# Tuning a minibinder against a Burkholderia haloacid dehalogenase

Target, haloacid dehalogenase from Burkholderia: MTNAHLLDMDAILSVPVFFDFLGDLDCDRALDSRDAEPFDAQWMASFDEVDGDPGTAVDRAAVSALREKAFKLAFGAAGNAGVAACVSDDIERIARSRLSGRTDGWPIHVLWHAYRSGRFPC

Starting minibinder, 66 residues: SEEKAFQIEVPDQFSPIMLKVRKILYRSKSNEEAVKSVEKFIKKYREQLTEEQLKILEEILKELRQ

Predicted complex (target, then binder):
């Protein structure tokens, strides 16, 4: 049975306009900003907050499906594979944070909040 | 022309270092650009790379250079 947090994320990502804000993005500038401090260090450190294992095989498959959906939708909206990869990676970070019970950490407060607010995290 | 997303598998998706490599490959516009970027990445992160990760990056470079 798929975890309720992952089902909730899937429903939100499936709203047709969810990633529309990516259409206005200066993709090269946004990607450069993600590689700059302090964002880069914070993103890297977020892996220390959440263990690397999403748990059951069902949960791993659901996270993989969310990543693929996010990549395809973000690529469709931004027209940029680098941005789509970032979104896909961020969605995995958020999903794994929710699965681990870390619902108040950096991936939720910064990454998920940005996407829910129509902003690319950088 | 056809979009060029490098389809090279990056096996350790739970490593932030390897995720950054995948982003480099997706962002690169040519194999030559990708080679330069991966080489620069290896120099920058050398002390943080495990032996296994370094082996993976060298295989990626080999595929890109052919």
């Amino acid at each position: 049975m798929t975890n309720a947090h992952l089902l909730d994320m899937d429903a939100i990502l499936s709203v047709p306009v969810f990633f529309d804000f990516l259409g206005d993005l200066d993709c090269d500038r946004a990607l450069d900003s993600r590689d700059a401090e302090p964002f880069d260090a914070q993103w890297m450190a977020s892996f220390d907050e959440v263990d690397g294992d999403p748990g059951t095989a069902v949960d791993r498959a659901a996270v993989s499906a969310l990543r693929e959906k996010a990549f395809k939708l973000a690529f469709g909206a931004a027209g940029n594979a680098g941005v789509a990869a970032c979104v896909s990676d961020d969605i995995e970070r958020i999903a794994r944070s929710r699965l681990s019970g870390r619902t108040d950490g950096w991936p939720i407060h910064v990454l998920w909040h940005a996407y829910r607010s129509g902003r690319f995290p950088c | 022309s056809e979009e060029k997303a490098f389809q090279i598998e990056v096996p350790d998706q739970f490593s932030p270092i390897m995720l950054k490599v995948r982003k480099i490959l997706y962002r690169s516009k040519s194999n030559e650009e990708a080679v330069k970027s991966v080489e620069k990445f290896i120099k920058k992160y050398r002390e943080q790379l495990t032996e296994e990760q370094l082996k993976i990056l060298e295989e990626i470079l080999k595929e890109l250079r052919q």

The site is mostly helical. It combines the target's acidic Asp28, Asp32, Asp35, Asp40, Asp89 and Glu92 with basic Arg67 and Arg96, and with nonpolar patches around Trp43, Met44 and Phe47 and around Phe71, Ala81 and Ala85. The binder meets it mainly through its first helix.

All structures and binding effects here are computed, not measured. Each mutant is built on and compared with the baseline, the best design so far.

## P16Y/R27Q

What follows when Pro16 and Arg27, both in the binder's first helix, become tyrosine and glutamine?

Result: Computed binding drops sharply. Pro16 sits against the target's Met44 and Phe47, and Arg27 pairs with its Asp28 and Asp32, but the mutant cannot be placed reliably. Added bulk, lost charge or both could be responsible.

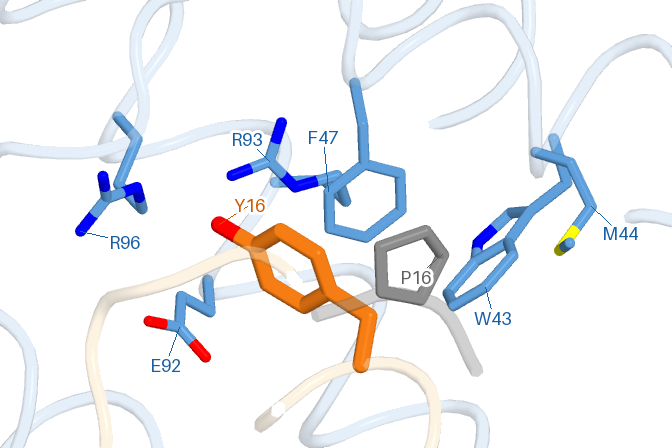
P16Y, overlaid on the baseline pose near target Met44 and Phe47, with the old side chain gray, the new one orange and target residues blue. Here and below, any dashes link polar atoms that lie close in one sampled model; the discussion ignores those that don't recur across predictions.

## Y26H

How does histidine compare with the binder's Tyr26?

Result: It underperforms in silico. Tyrosine covers the target's Phe71, Ala81 and Ala85. A smaller, more polar ring may suit that patch less, though the mutant gives no dependable model to check.

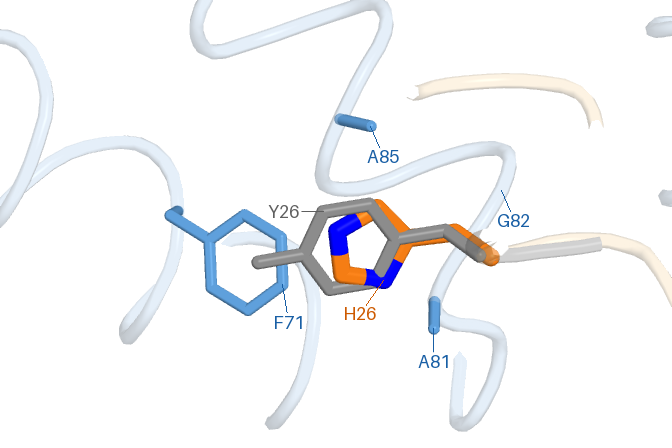
Y26H beside target Phe71, Ala81 and Ala85.

## K23Q

What does neutral glutamine do in place of the binder's Lys23?

Result: It is predicted to stabilize the complex greatly, and becomes the baseline. Lysine forms a salt bridge with target Asp35; glutamine instead hydrogen-bonds to target Asp89, still touching Cys86. In the binder's second helix, Lys44 gains the target's Glu37 and Asp35 backbone, while binder Lys20 reaches target Trp43. The benefit may therefore extend beyond the new hydrogen bond.

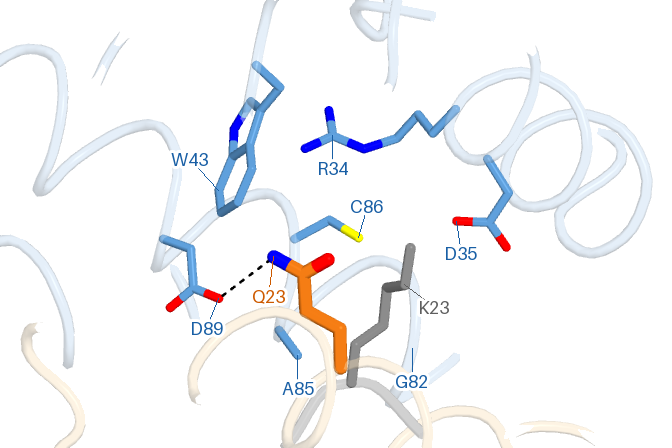
K23Q among target Asp35, Cys86 and Asp89.

## F14I/R27Y

Suppose the binder's loop residue Phe14 becomes isoleucine and Arg27 becomes tyrosine?

Result: The mutant underperforms badly in silico, with no trustworthy placement. In the baseline, Phe14 leans on target Arg96, and Arg27 bridges target Asp28, Asp32 and Asp35. Tyrosine cannot supply that charge, a plausible cause, although the mutations are not separated.

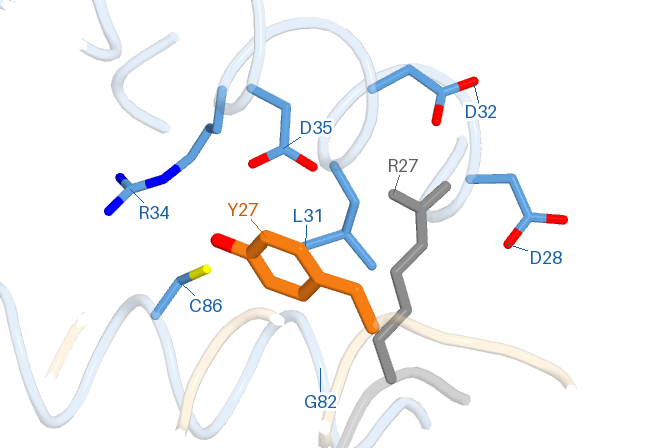
R27Y near target Asp28, Asp32 and Asp35.

## P16L

What if leucine alone replaces the binder's Pro16?

Result: Computed binding falls steeply. Leucine still touches target Met44 and Phe47, but the binder shifts, parting its Phe14 from target Arg96 and breaking its Arg27 salt bridge to target Asp28. New contacts elsewhere apparently do not compensate. Compact proline may help seat the helix.

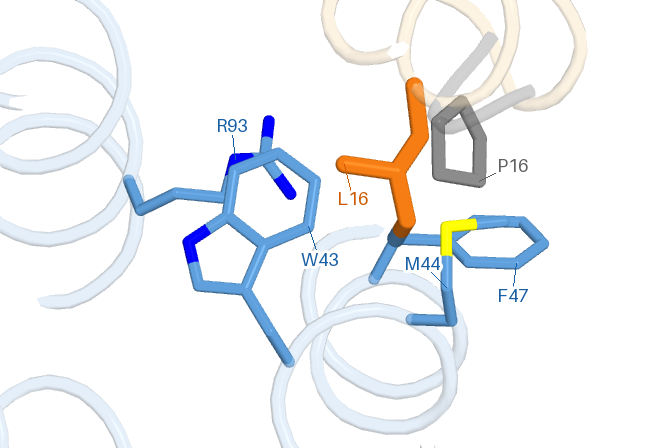
P16L against target Trp43, Met44 and Phe47.

## K20N/Y45W

How does the binder fare with asparagine for Lys20 and tryptophan for second-helix Tyr45?

Result: The pair is predicted to destabilize the complex severely. Lys20 pairs with target Asp35 and Asp40, and Tyr45 hydrogen-bonds to that same Asp40. The mutant's position is uncertain, but removing both the charge and the hydroxyl probably leaves these acids poorly partnered.

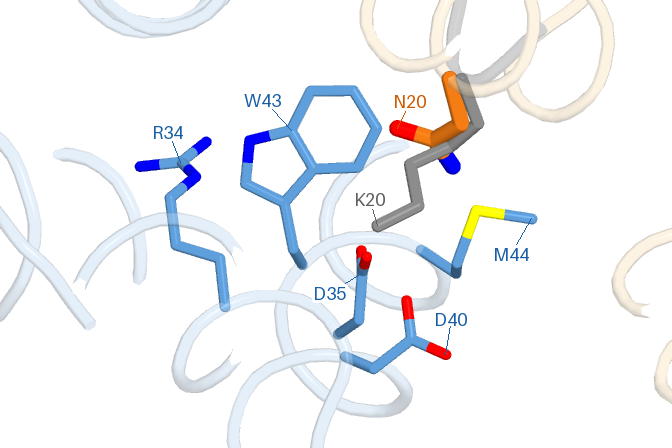
K20N, overlaid on the baseline pose near target Asp35 and Asp40.

## Y26R/Y45R

What happens with arginines in place of the binder's Tyr26 and Tyr45?

Result: Computed binding is about level, and the baseline stays. Arg26 retains target Ala85 but loses Phe71 and Ala81. Arg45 turns the hydrogen bond with target Asp40 into a salt bridge and leaves Met44. Gains and losses may cancel.

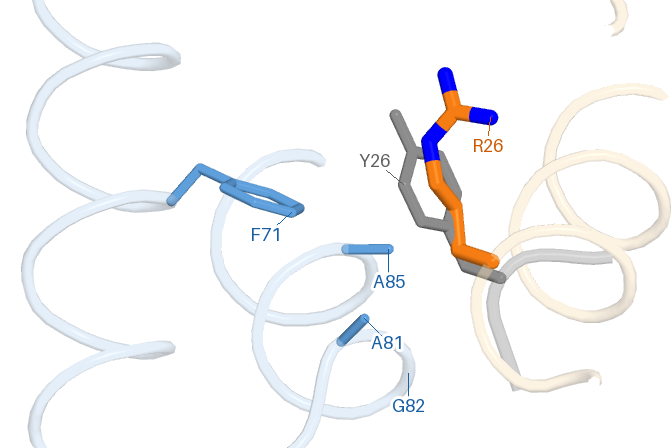
Y26R beside target Phe71, Ala81 and Ala85.

## F14D/I17H

What comes of making the binder's Phe14 an aspartate and Ile17 a histidine?

Result: Computed binding goes up, and both mutations join the baseline. Asp14 forms a salt bridge with target Arg96, where phenylalanine only rested, despite lying near the like-charged target Glu92. His17 touches target Met44 as isoleucine did. The charge pair is a likely contributor, but neither mutation is tested alone.

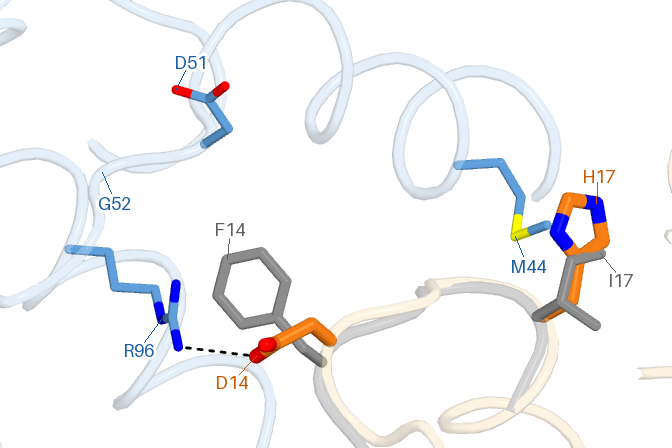
F14D/I17H with target Met44 and Arg96.

## L19Y

How does tyrosine compare with the binder's Leu19?

Result: The two roughly tie in silico, so leucine stays. Tyrosine keeps target Trp43 and Phe47, reaches Asp89 and hydrogen-bonds to Glu92. Meanwhile, binder Arg22 and Lys29 lose their salt bridges to target Asp89 and Asp28, respectively, perhaps offsetting the gain.

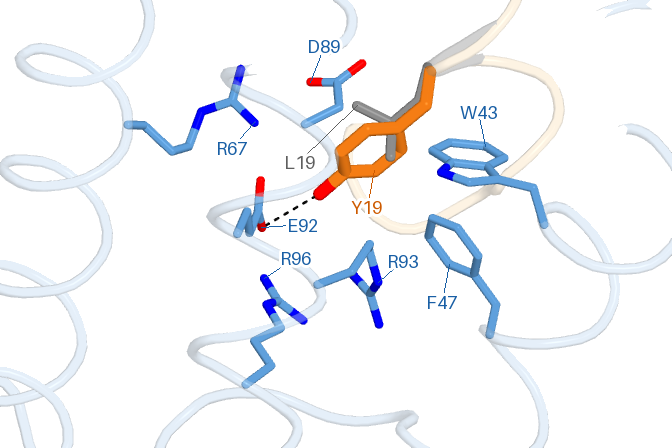
L19Y among target Trp43, Phe47, Asp89 and Glu92.

## R27L

What is the effect of changing only the binder's Arg27, to leucine?

Result: A large destabilization is predicted. Leucine preserves contact with target Leu31 but gives up the salt bridges to Asp28, Asp32 and Asp35 and the hydrogen bond to the Asp28 backbone. Binder Lys29 and Lys44 also lose salt bridges. Nonpolar contact alone seems insufficient in this acidic cluster.

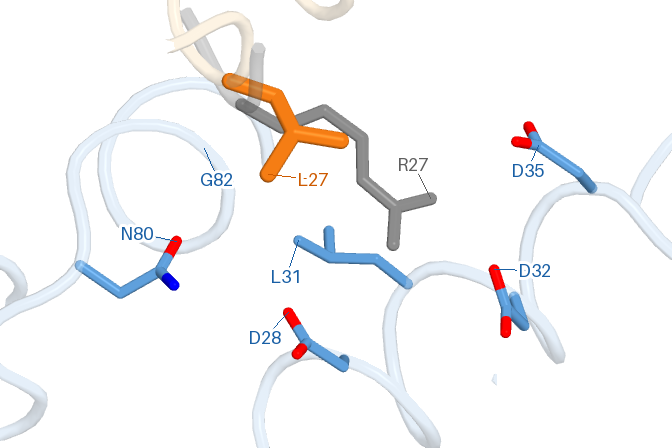
R27L near target Asp28, Leu31, Asp32 and Asp35.

## K20N/R27W

What if the binder's Lys20 becomes asparagine while Arg27 becomes tryptophan?

Result: Computed binding goes far down, and no reliable arrangement emerges. Both original side chains pair with target aspartates, sharing Asp35. Neutral replacements cannot form those salt bridges, which probably accounts for the decline.

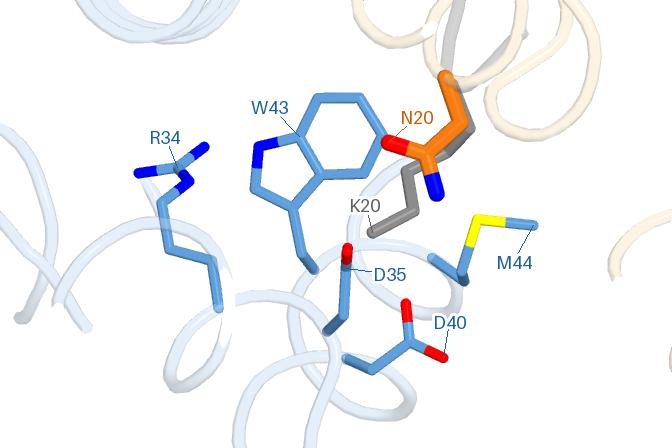
K20N, superimposed on the baseline pose beside target Asp35, Asp40 and Trp43.

## K20M

How does methionine fare in place of the binder's Lys20?

Result: This mutant underperforms in silico. Methionine lies against target Trp43 and Met44 as lysine does, but lacks the salt bridges to Asp35 and Asp40. Because the nonpolar contacts survive, the comparison suggests that lysine's charge matters.

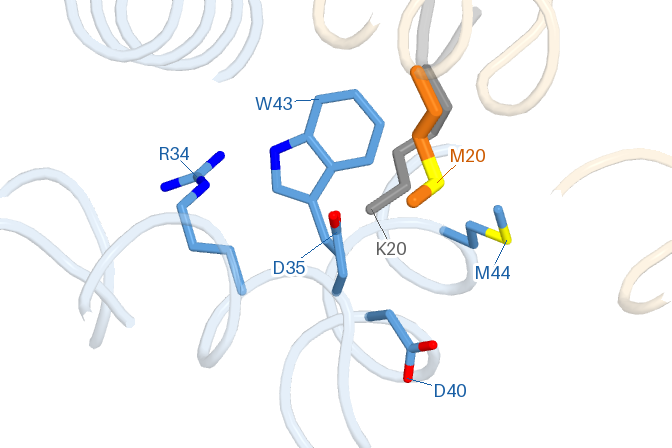
K20M with target Asp35, Asp40, Trp43 and Met44.

## Q23K/R27L

What happens when binder position 23 returns to lysine and Arg27 becomes leucine?

Result: The combination is predicted to destabilize the complex greatly. Lys23 touches target Gly82 and Cys86 without glutamine's hydrogen bond to Asp89. Leu27 meets target Gly82 and none of the aspartates. A positive charge at 23 apparently cannot stand in for the one at 27.

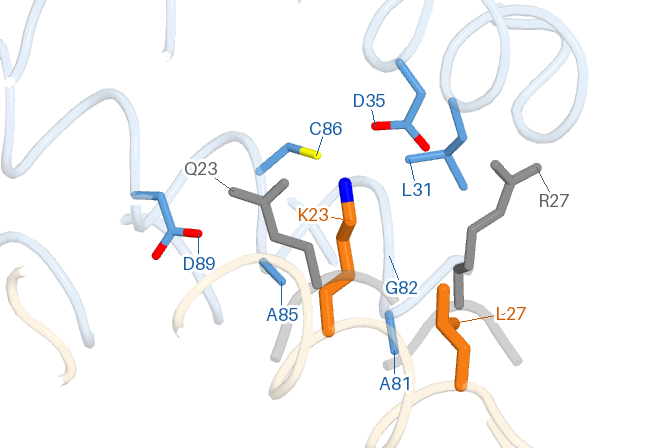
Q23K/R27L near target Asp35, Gly82, Cys86 and Asp89.

## H17K/Y26W

What do lysine for His17 and tryptophan for Tyr26 do for the binder?

Result: Computed binding goes down. Lys17 still meets target Met44, and Trp26 still covers target Phe71, Ala81 and Ala85. The contacts do not explain the decline.

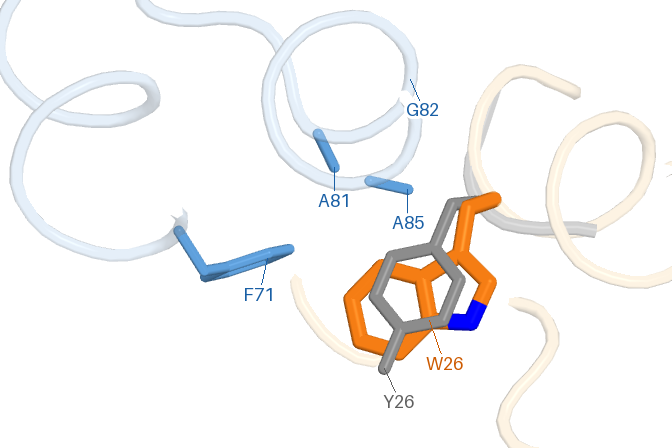
Y26W against target Phe71, Ala81 and Ala85.

## E3N/F6Q

What follows from placing asparagine at Glu3 and glutamine at Phe6, in the binder's N-terminal loop?

Result: The mutant outperforms the baseline in silico and replaces it. Neither original residue contacts the target steadily, nor does Asn3, and Gln6 only grazes target Ala81. Binder Gln23 adds contact with target Ala85, but these small differences leave the gain largely unexplained.

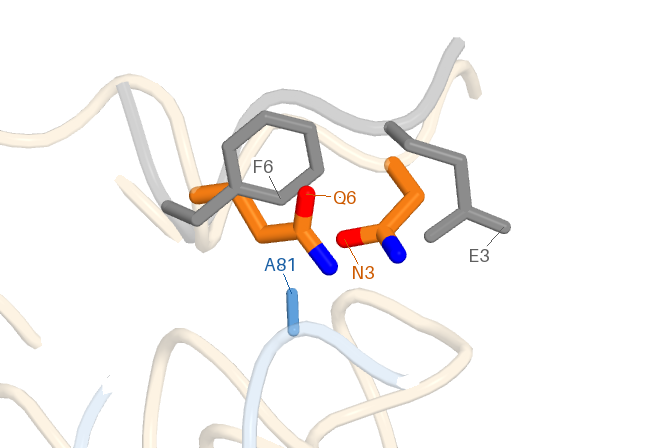
E3N/F6Q with target Ala81.

## L19P/K29I

How does the binder respond to proline for Leu19 and isoleucine for loop residue Lys29?

Result: The pair is predicted to destabilize the complex. Leu19 touches target Trp43, Phe47 and Asp89 in this baseline, whereas proline reaches only Phe47 and may strain the helix. Ile29 loses lysine's salt bridge to target Asp28. Either mutation could contribute.

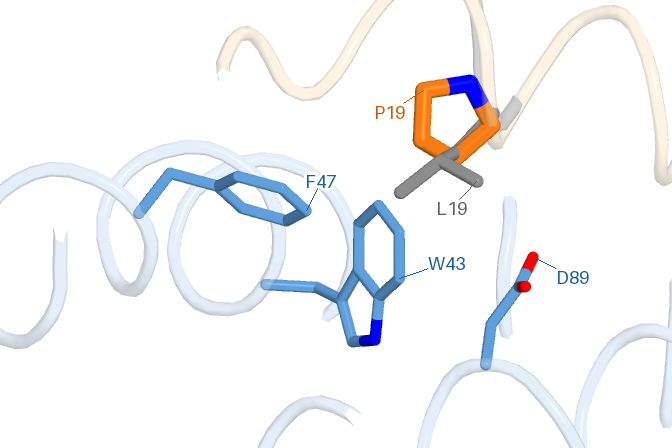
L19P beside target Trp43, Phe47 and Asp89.

## E3N/F6Q/F14D/I17H/K23Q

The best design carries these mutations and far outperforms the start in silico, with a confidently modelled interface.

Its sequence: SENKAQQIEVPDQDSPHMLKVRQILYRSKSNEEAVKSVEKFIKKYREQLTEEQLKILEEILKELRQ

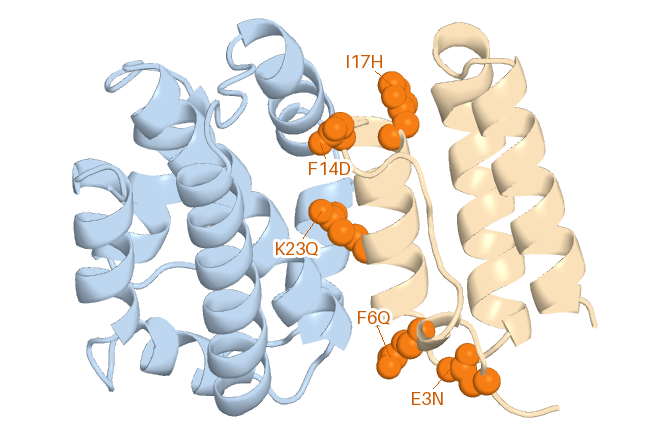
The final complex, with the target pale blue, the binder pale orange and side chains that differ from the start as orange spheres.

## What this target wants from a binder

The predictions favor a helix that offers positive charge to the target's aspartates: Arg27 for Asp28, Asp32 and Asp35, and Lys20 for Asp35 and Asp40. Binder Lys29, Lys44 and Tyr45 add polar contacts around them. Position 23 does better with neutral glutamine, hydrogen-bonded to target Asp89, than with lysine. Opposite target Arg96, aspartate at 14 is favored, at least together with His17.

On the nonpolar patches, the models favor compact Pro16 and Leu19 near target Phe47, and Tyr26 over target Phe71. Tyrosine is tolerated at 19, as are arginines at 26 and 45 together. Binder Asn3 and Gln6 help as a pair, for unclear reasons.

The predictions argue against neutralizing binder position 20 or 27, enlarging 16 and placing histidine at 26. Proline at 19 and tryptophan at 26 are also suspect, though each appears only alongside another mutation.